The target was a DUF3846 domain-containing protein from Nocardiaceae. Its site was a stretch of strands bordered by helices and loops, where hydrophobic side chains lay among charged, mostly acidic ones.

Target sequence: MFGAALEKCREQADLVINGHEPLEADMQALRISTDANVSRIDLVEGGRKISDGLRAEIGCQFFDVVSLPDGNGGRIDMWLDDEGMYGVGVNPAASFVARRLAPAVQQFFFGNVVFASSDDEGETIALSDRQVHTILEALAVAACPDPEQRADWVAVAARRFGVASPTRV

The starting binder was a 116-residue nanobody (VHH): QVQLVESGGGLVQPRGSLRLSCAASGFTFSYYSMSWYRQAPGKEREMVSTISGESGRPNYSDSVKGRFTISRDNAKNTVYLHMNSLKPEDTAVYYCNAGRYGVEPWGQGTQVTVSS

Computed backbone of the complex, before any changes:
């Protein structure tokens, strides 16, 4: 019964949460593909440089970045193909997330994207568990037309990623 | 924190030239597209030119194409706008932006005035 409600939400949004345990990410990030597959990744997997990780996960030669507010004084950076609009499809899920985080952003974004964070000096750092929840909460609006099921959707998605629940503060 | 400081504006005669500079800090400059916008009195801020971070590919609005040249020096975290063949309608405050999506923050800008 509980799983059936979550399945209805996924079917309507076409979102797929691709995750598995264990929690082995030195620099956790979220990848959203143009076909709405959402994955928790390690941006520096295998000791790769951040820039190489971005190119590999996006599938591009040149990347660009949109720095978005996380709603808590920090930044969620959306990395994408600099030339995506010329040959790859629109990413509706990523575009929706960007718009929810920064309502003034109304354009569509293209290709697979990677969400990471940045510190006050502008260096790329891992998404915090809270920032992962922020992105999942935005996705839950698209995934779950029924607002009462959104918290459960987020909790299940976060659990599949092995991401801790945010502290209540 | 992102900081953007524009400079190089001034008063110039028609058909004159100016070079604007934007010193940037608080982000990995070489990864970001950079852009110039301008805002004339009573008008909305409009994009003038962009330059990609890694590829260095420039883009221009139709109103400035052929007259303005954007460039960047990643070693100095600086973006430039070389303005030639200036017209009175180029009169505006010019702002640089980190990215090409018009997302905050903005610097204070630099005034360019082309005399009639």
């Amino acid at each position: 019964m509980f799983g059936a409600a979550l399945e209805k939400c996924r079917e309507q949004a076409d979102l797929v949460i691709n995750g598995h345990e264990p929690l082995e990410a030195d620099m956790q990030a979220l990848r959203i593909s143009t076909d709405a597959n959402v994955s928790r990744i390690d941006l520096v997997e295998g000791g790769r440089k951040i820039s190489d990780g971005l190119r590999a996960e996006i599938g591009c030669q040149f990347f660009d970045v949109v720095s978005l507010p996380d709603g808590n004084g920090g930044r969620i950076d959306m990395w994408l193909d600099d030339e995506g609009m010329y040959g790859v499809g629109v990413n509706p899920a990523a575009s929706f997330v960007a718009r929810r985080l920064a309502p003034a952003v109304q354009q569509f974004f293209f290709g697979n994207v990677v969400f990471a964070s940045s510190d006050d000096e502008g260096e790329t750092i891992a998404l915090s568990d809270r920032q992962v929840h922020t992105i999942l909460e935005a996705l839950a609006v698209a995934a779950c037309p029924d607002p009462e099921q959104r918290a459960d959707w987020v909790a299940v998605a976060a659990r599949r990623f092995g991401v801790a629940s945010p502290t209540r503060v | 924190q992102v900081q953007l400081v524009e400079s190089g504006g001034g008063l110039v005669q028609p058909r004159g030239s100016l070079r604007l500079s934007c010193a940037a800090s608080g982000f990995t400059f070489s990864y970001y597209s950079m852009s110039w916008y301008r805002q004339a009195p009573g008008k909305e801020r409009e994009m003038v030119s962009t330059i990609s971070g890694e590829s260095g590919r420039p883009n221009y609005s139709d109103s400035v194409k052929g007259r303005f040249t954007i460039s960047r020096d990643n070693a100095k975290n600086t973006v430039y706008l070389h303005m030639n063949s200036l017209k009175p309608e180029d009169t505006a405050v010019y702002y640089c932006n980190a990215g090409r999506y018009g997302v905050e923050p903005w610097g204070q800008g630099t005034q360019v005035t082309v005399s009639s």

Residues are numbered sequentially along each chain, not by an antibody scheme. All structures were computed rather than measured, and every verdict on binding was a prediction drawn from scoring a modelled interface.

In the starting model, the binder's CDR1 lay across target Phe63, Asp64, Val65 and Trp79. CDR2 met target Arg55, Phe62, Phe63 and Asp82, while CDR3 reached Asp64, Val66, Asp82, Gln107 and Phe109. Binder Gln1 and Thr28 hydrogen-bonded to the backbone of a target loop running from Asp120 to Gly122. Each round made a substitution in the template, meaning the best binder design so far.

## Round 1: E54I

E54I, in CDR2, scored far below the starting design and was dropped. Binder Glu54 had formed a salt bridge with target Arg55, rested against Phe62 and Phe63, and hydrogen-bonded to the Phe63 backbone. The variant could not be placed reliably on the target, so its contacts were unknown. Isoleucine has neither a charge nor a side-chain acceptor, which made the loss of the polar interactions a likely cause.

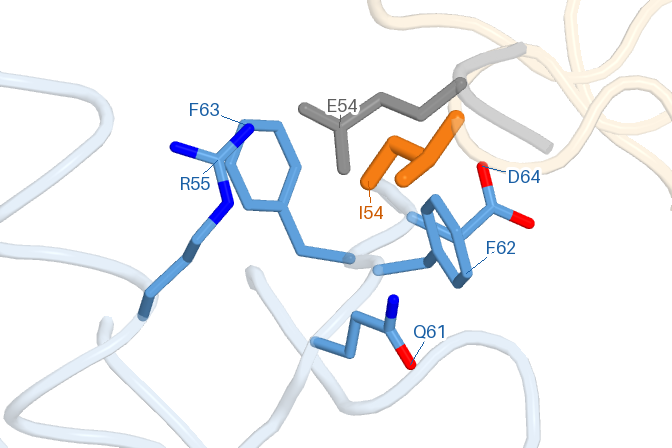
E54I laid onto the earlier design's pose near target Arg55, Phe62 and Phe63, with the old side chain in gray, the new one in orange and target residues in blue. Dashes in these pictures mark polar contacts in a single prediction; the description keeps to bonds found in a majority of the models.

## Round 2: S33R

The CDR1 substitution S33R came out far behind in the prediction, leaving the template unchanged. Binder Ser33 had hydrogen-bonded to target Asp64 through both backbone and side chain, whereas the arginine variant gave no trustworthy binding geometry. Arginine might seem a natural partner for aspartate, but it probably could not fit where a small serine had approached so closely.

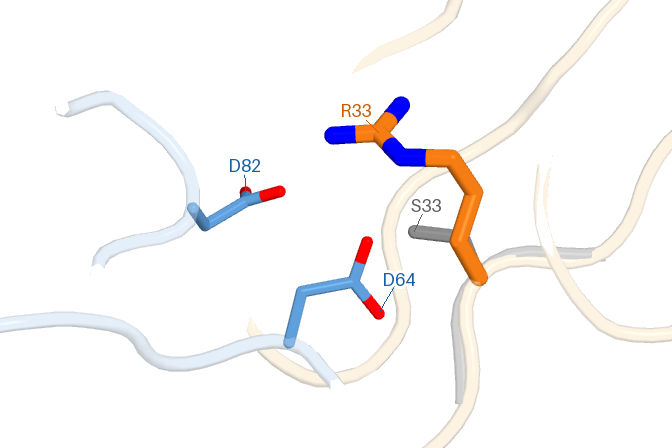
S33R laid onto the earlier design's pose, with target Asp64 and Asp82.

## Round 3: G26H

G26H scored about level with the template and was not kept. Binder Gly26, at the start of CDR1, had only grazed target Asp120, Glu121 and Gly122. Histidine added a hydrogen bond to the Asp120 backbone, and elsewhere binder Glu104 gained a backbone hydrogen bond to target Arg75. Hydrogen bonds at an interface's rim often just replace bonds to water, which may be why these brought no clear gain.

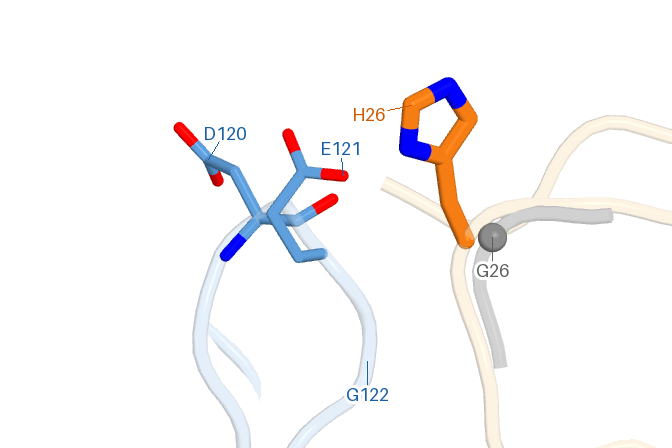
G26H beside target Asp120, Glu121 and Gly122.

## Round 4: Y31W

With Y31W in CDR1, predicted binding stayed about the same, and the template kept its tyrosine. Binder Tyr31 had lain against target Phe63 and Trp79. The larger indole held those contacts and extended to Ile50 and Ser51 on a target helix. However, the hydrogen bonds from binder Thr28 to the target Gly122 backbone and from binder Glu54 to the target Phe63 backbone disappeared. The gains and losses may have cancelled.

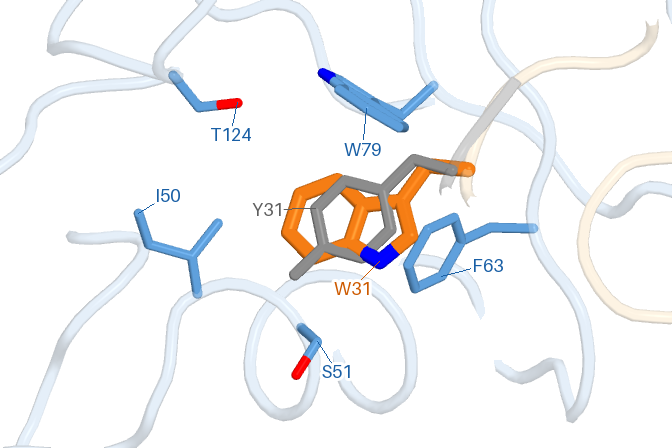
Y31W among target Ile50, Ser51, Phe63 and Trp79.

## Round 5: Y31F

Y31F was inferior by the score and was set aside. Like tyrosine, binder Phe31 sat against target Phe63 and Trp79, but binder Glu54 lost its hydrogen bond to the target Phe63 backbone. Tryptophan had lost that bond too without falling behind, perhaps because it offered extra packing that phenylalanine lacked. The position seemed to prefer an aromatic side chain with more reach or a polar group.

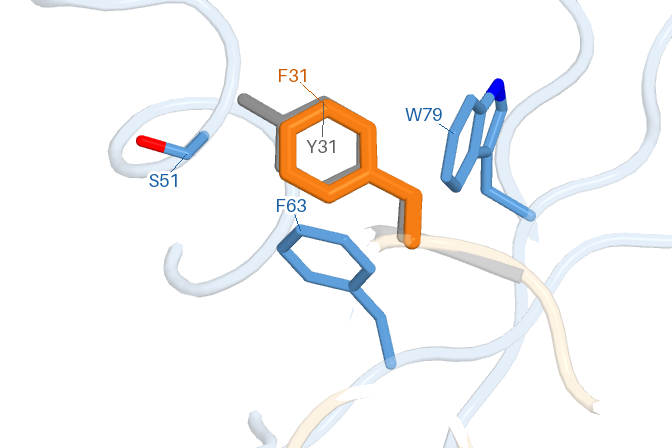
Y31F with target Ser51, Phe63 and Trp79.

## Round 6: F27I

F27I, also in CDR1, came out ahead in the prediction and became the template. Binder residue 27 made only glancing contact with target Glu121 and Gly122, both before and after. The visible gain lay in CDR3, where binder Tyr101 acquired a backbone hydrogen bond to target Gln107. Local contacts did not explain the result, though a smaller aliphatic side chain may have let the binder's loops settle differently.

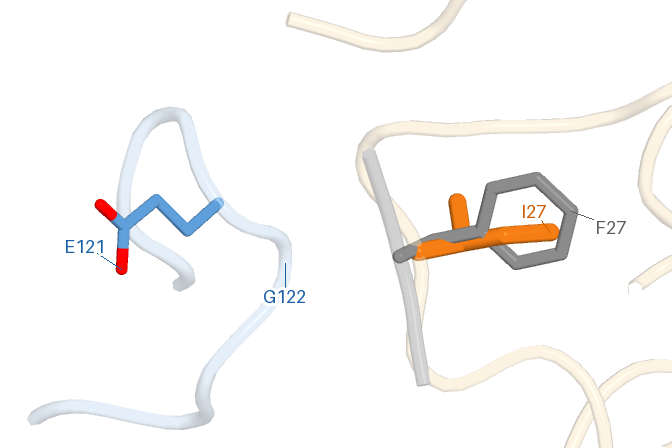
F27I near target Glu121 and Gly122.

## Round 7: G26H

On the template carrying Ile27, G26H made no appreciable difference to the score and was not retained. Where glycine had skimmed the target loop, binder His26 hydrogen-bonded to the Asp120 backbone and leaned against Glu121. As in round 3, added contact at this edge appeared to be worth little.

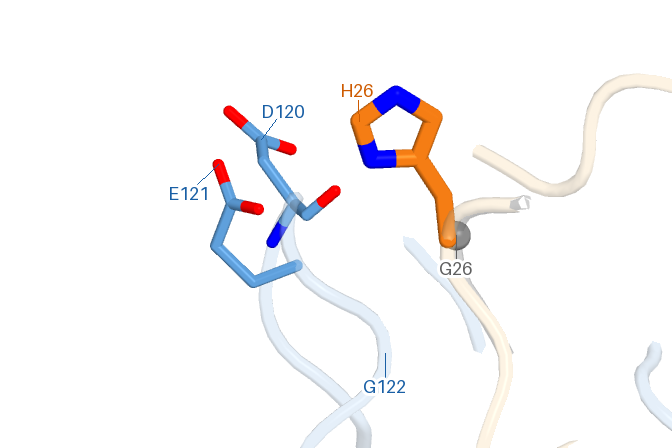
G26H with the target residues Asp120, Glu121 and Gly122.

## Round 8: I27L

I27L roughly tied with the template, so isoleucine stayed. Leucine brushed target Glu121 and Gly122 just as lightly as its isomer had. The tie suggested that the branching of the side chain mattered little, and that the earlier gain came from exchanging an aromatic ring for an aliphatic group.

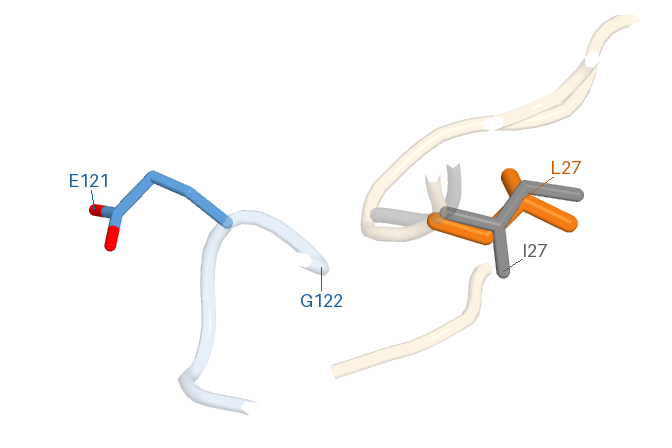
I27L next to target Glu121 and Gly122.

## Round 9: E54Y

E54Y was predicted to diminish binding sharply and was discarded. The glutamate had engaged target Arg55, Phe62 and Phe63, while the tyrosine variant had no dependable placement. An aromatic ring could in principle suit the neighbouring phenylalanines, but tyrosine is bulkier and cannot form the salt bridge. Together with E54I, this pointed to a need for the carboxylate.

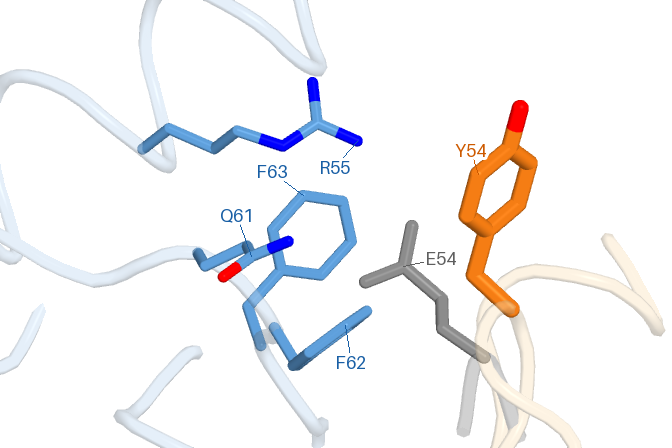
E54Y with target Arg55, Gln61, Phe62 and Phe63.

## Round 10: E54V

E54V fell far below the template by the score, and Glu54 was retained. This time the model could be interpreted. Binder Val54 still touched target Phe62 and Phe63, but the salt bridge to Arg55 and the hydrogen bond to the Phe63 backbone were gone. This was the clearest sign that hydrophobic contact alone could not stand in for glutamate's polar interactions.

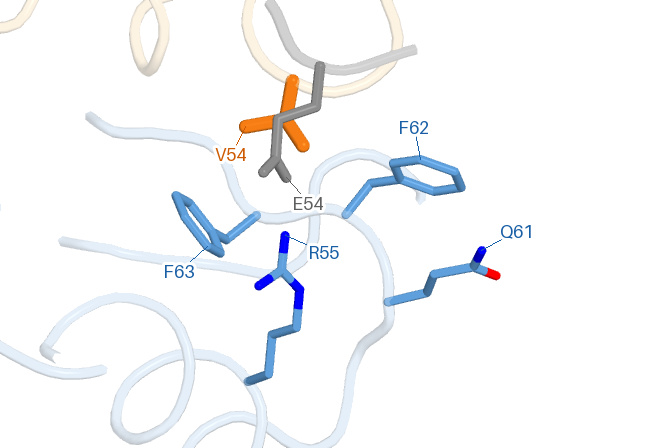
E54V beside target Arg55, Gln61, Phe62 and Phe63.

## Round 11: Y101L

The CDR3 variant Y101L was expected to be a much weaker binder and was not carried forward. Binder Tyr101 had nestled against target Val66, Gln107 and Phe109, with a side-chain hydrogen bond to Asp64 and a backbone one to Gln107. With leucine, the binder's position on the target became uncertain. Leucine is hydrophobic but lacks both the flat ring and the hydroxyl, and this round could not separate their contributions.

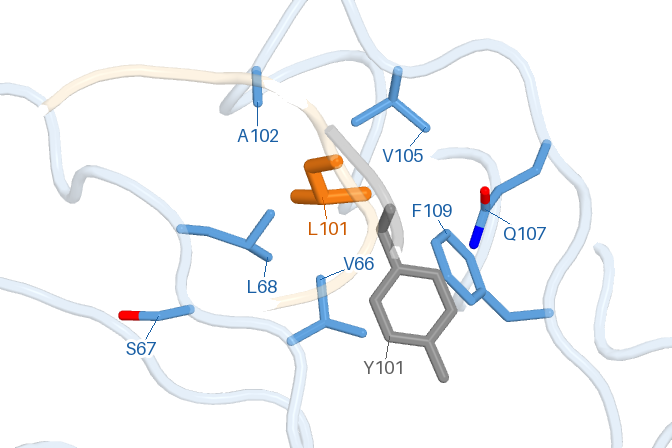
Y101L among target residues including Val66, Gln107 and Phe109.

## Round 12: Y31W

Repeated on the Ile27 template, Y31W scored above it and was adopted. Binder Trp31 again added target Ile50 and Ser51 to the Phe63 and Trp79 contacts that tyrosine had made. Binder Tyr101 gave up its backbone hydrogen bond to target Gln107, but the round 4 losses at binder Thr28 and Glu54 did not recur.

The two backgrounds differed only at position 27, so Ile27 plausibly helped CDR1 accommodate the indole. A substitution that had been neutral in one template proved useful in another.

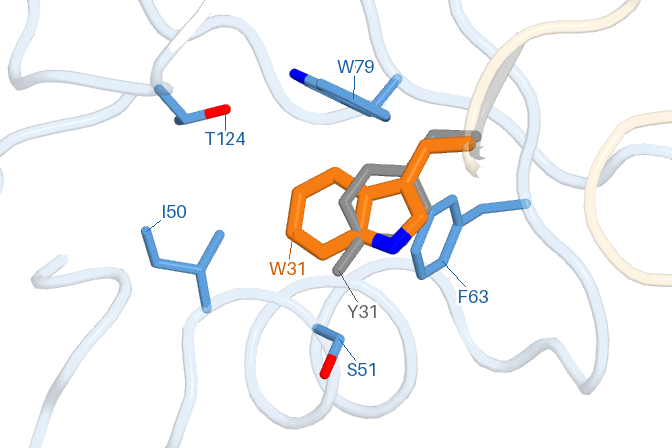
Y31W with target Ile50, Ser51, Phe63, Trp79 and Thr124.

## Round 13: Y32H

Y32H was superior by the score and joined Ile27 and Trp31 in the template. At this CDR1 position, tyrosine and histidine both rested on target Val65, so the contacts did not account for the gain. The smaller ring may have fitted more comfortably next to binder Trp31, but that remained conjecture.

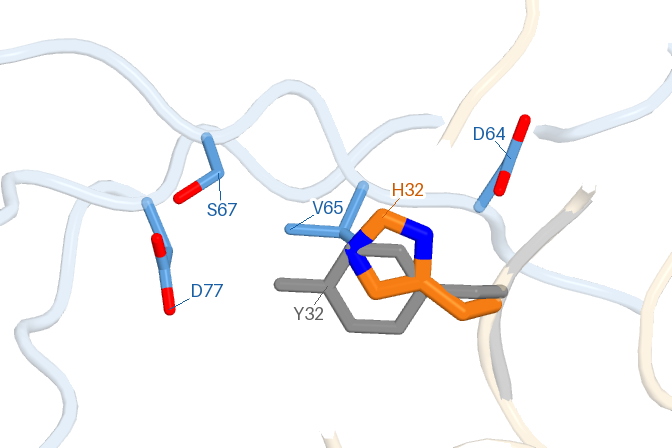
Y32H near target Asp64, Val65, Ser67 and Asp77.

## Round 14: G26H

G26H, now alongside Ile27, Trp31 and His32, left the prediction essentially unmoved, and the template kept glycine. Binder His26 lay against target Glu121 and hydrogen-bonded to it, replacing glycine's faint contact with that loop. Histidine had now made somewhat different contacts in three backgrounds without a clear benefit in any, which suggested a peripheral position.

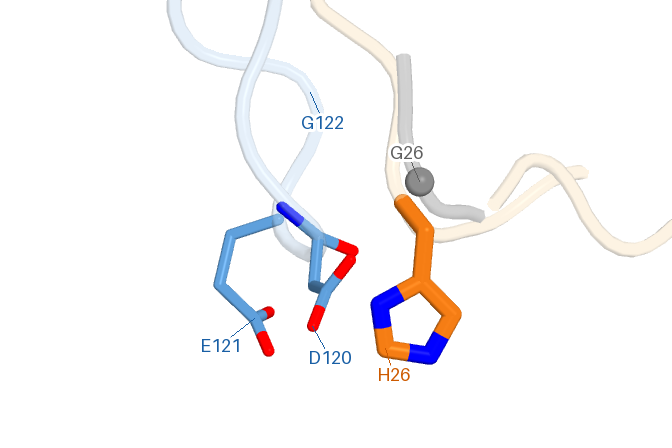
G26H alongside target Asp120, Glu121 and Gly122.

## Round 15: R100K

R100K, in CDR3, came out about even with the template and was not adopted. Binder Arg100 had formed salt bridges with target Asp64 and Asp82 and a hydrogen bond to the Asp82 backbone. Lysine kept only the Asp82 salt bridge. A positive charge near Asp82 may therefore have been sufficient, although no uncharged residue was tried to test whether it was necessary.

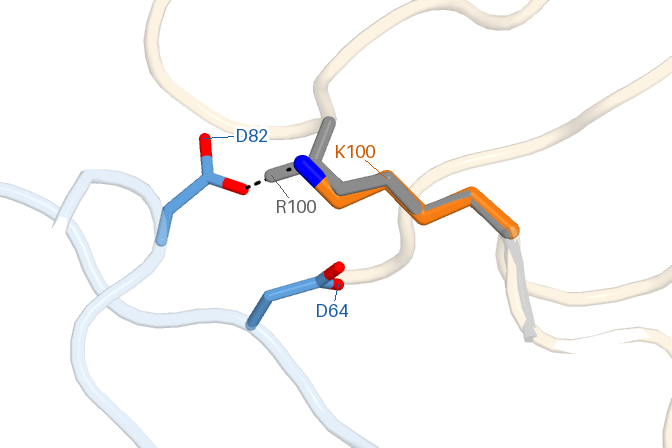
R100K with target Asp64 and Asp82.

## The final design

The best design was the round 13 template, F27I+Y31W+Y32H: QVQLVESGGGLVQPRGSLRLSCAASGITFSWHSMSWYRQAPGKEREMVSTISGESGRPNYSDSVKGRFTISRDNAKNTVYLHMNSLKPEDTAVYYCNAGRYGVEPWGQGTQVTVSS

It scored far above the starting nanobody, and its interface was predicted with confidence. All its substitutions lay in CDR1, yet contacts also differed elsewhere. Binder Arg57 formed a salt bridge with target Glu83, and binder Glu104 made a backbone hydrogen bond to target Arg75. Binder Glu54 kept its contacts with target Arg55 and Phe62 but no longer engaged Phe63, hinting that the salt bridge was its more important polar interaction.

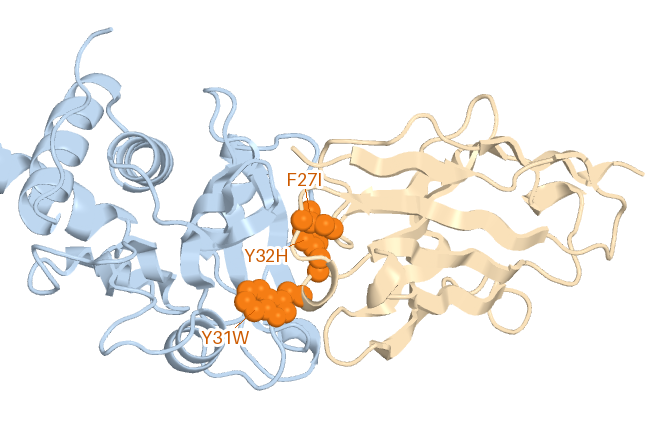
The whole final complex, with the target in pale blue, the binder in pale orange and the side chains that differ from the start as orange spheres.

## What this target wanted from a binder

The predictions favored a binder anchored by Glu54, Ser33 and Tyr101. These supplied an acidic side chain opposite target Arg55, a small hydrogen-bonding one at target Asp64, and a hydroxyl-bearing ring that reached Asp64 while covering Val66, Gln107 and Phe109. Binder position 100 accepted either arginine or lysine facing target Asp82.

In the binder's CDR1, the predictions preferred isoleucine or leucine at 27 and histidine at 32. With Ile27 present, they also favored tryptophan at 31, spanning target Ile50, Ser51, Phe63 and Trp79.

The substitutions to avoid were hydrophobic or aromatic residues at binder position 54, arginine at 33, leucine at 101 and, less severely, phenylalanine at 31. Histidine at 26 was tolerated, but its extra contacts brought no predicted gain in binding.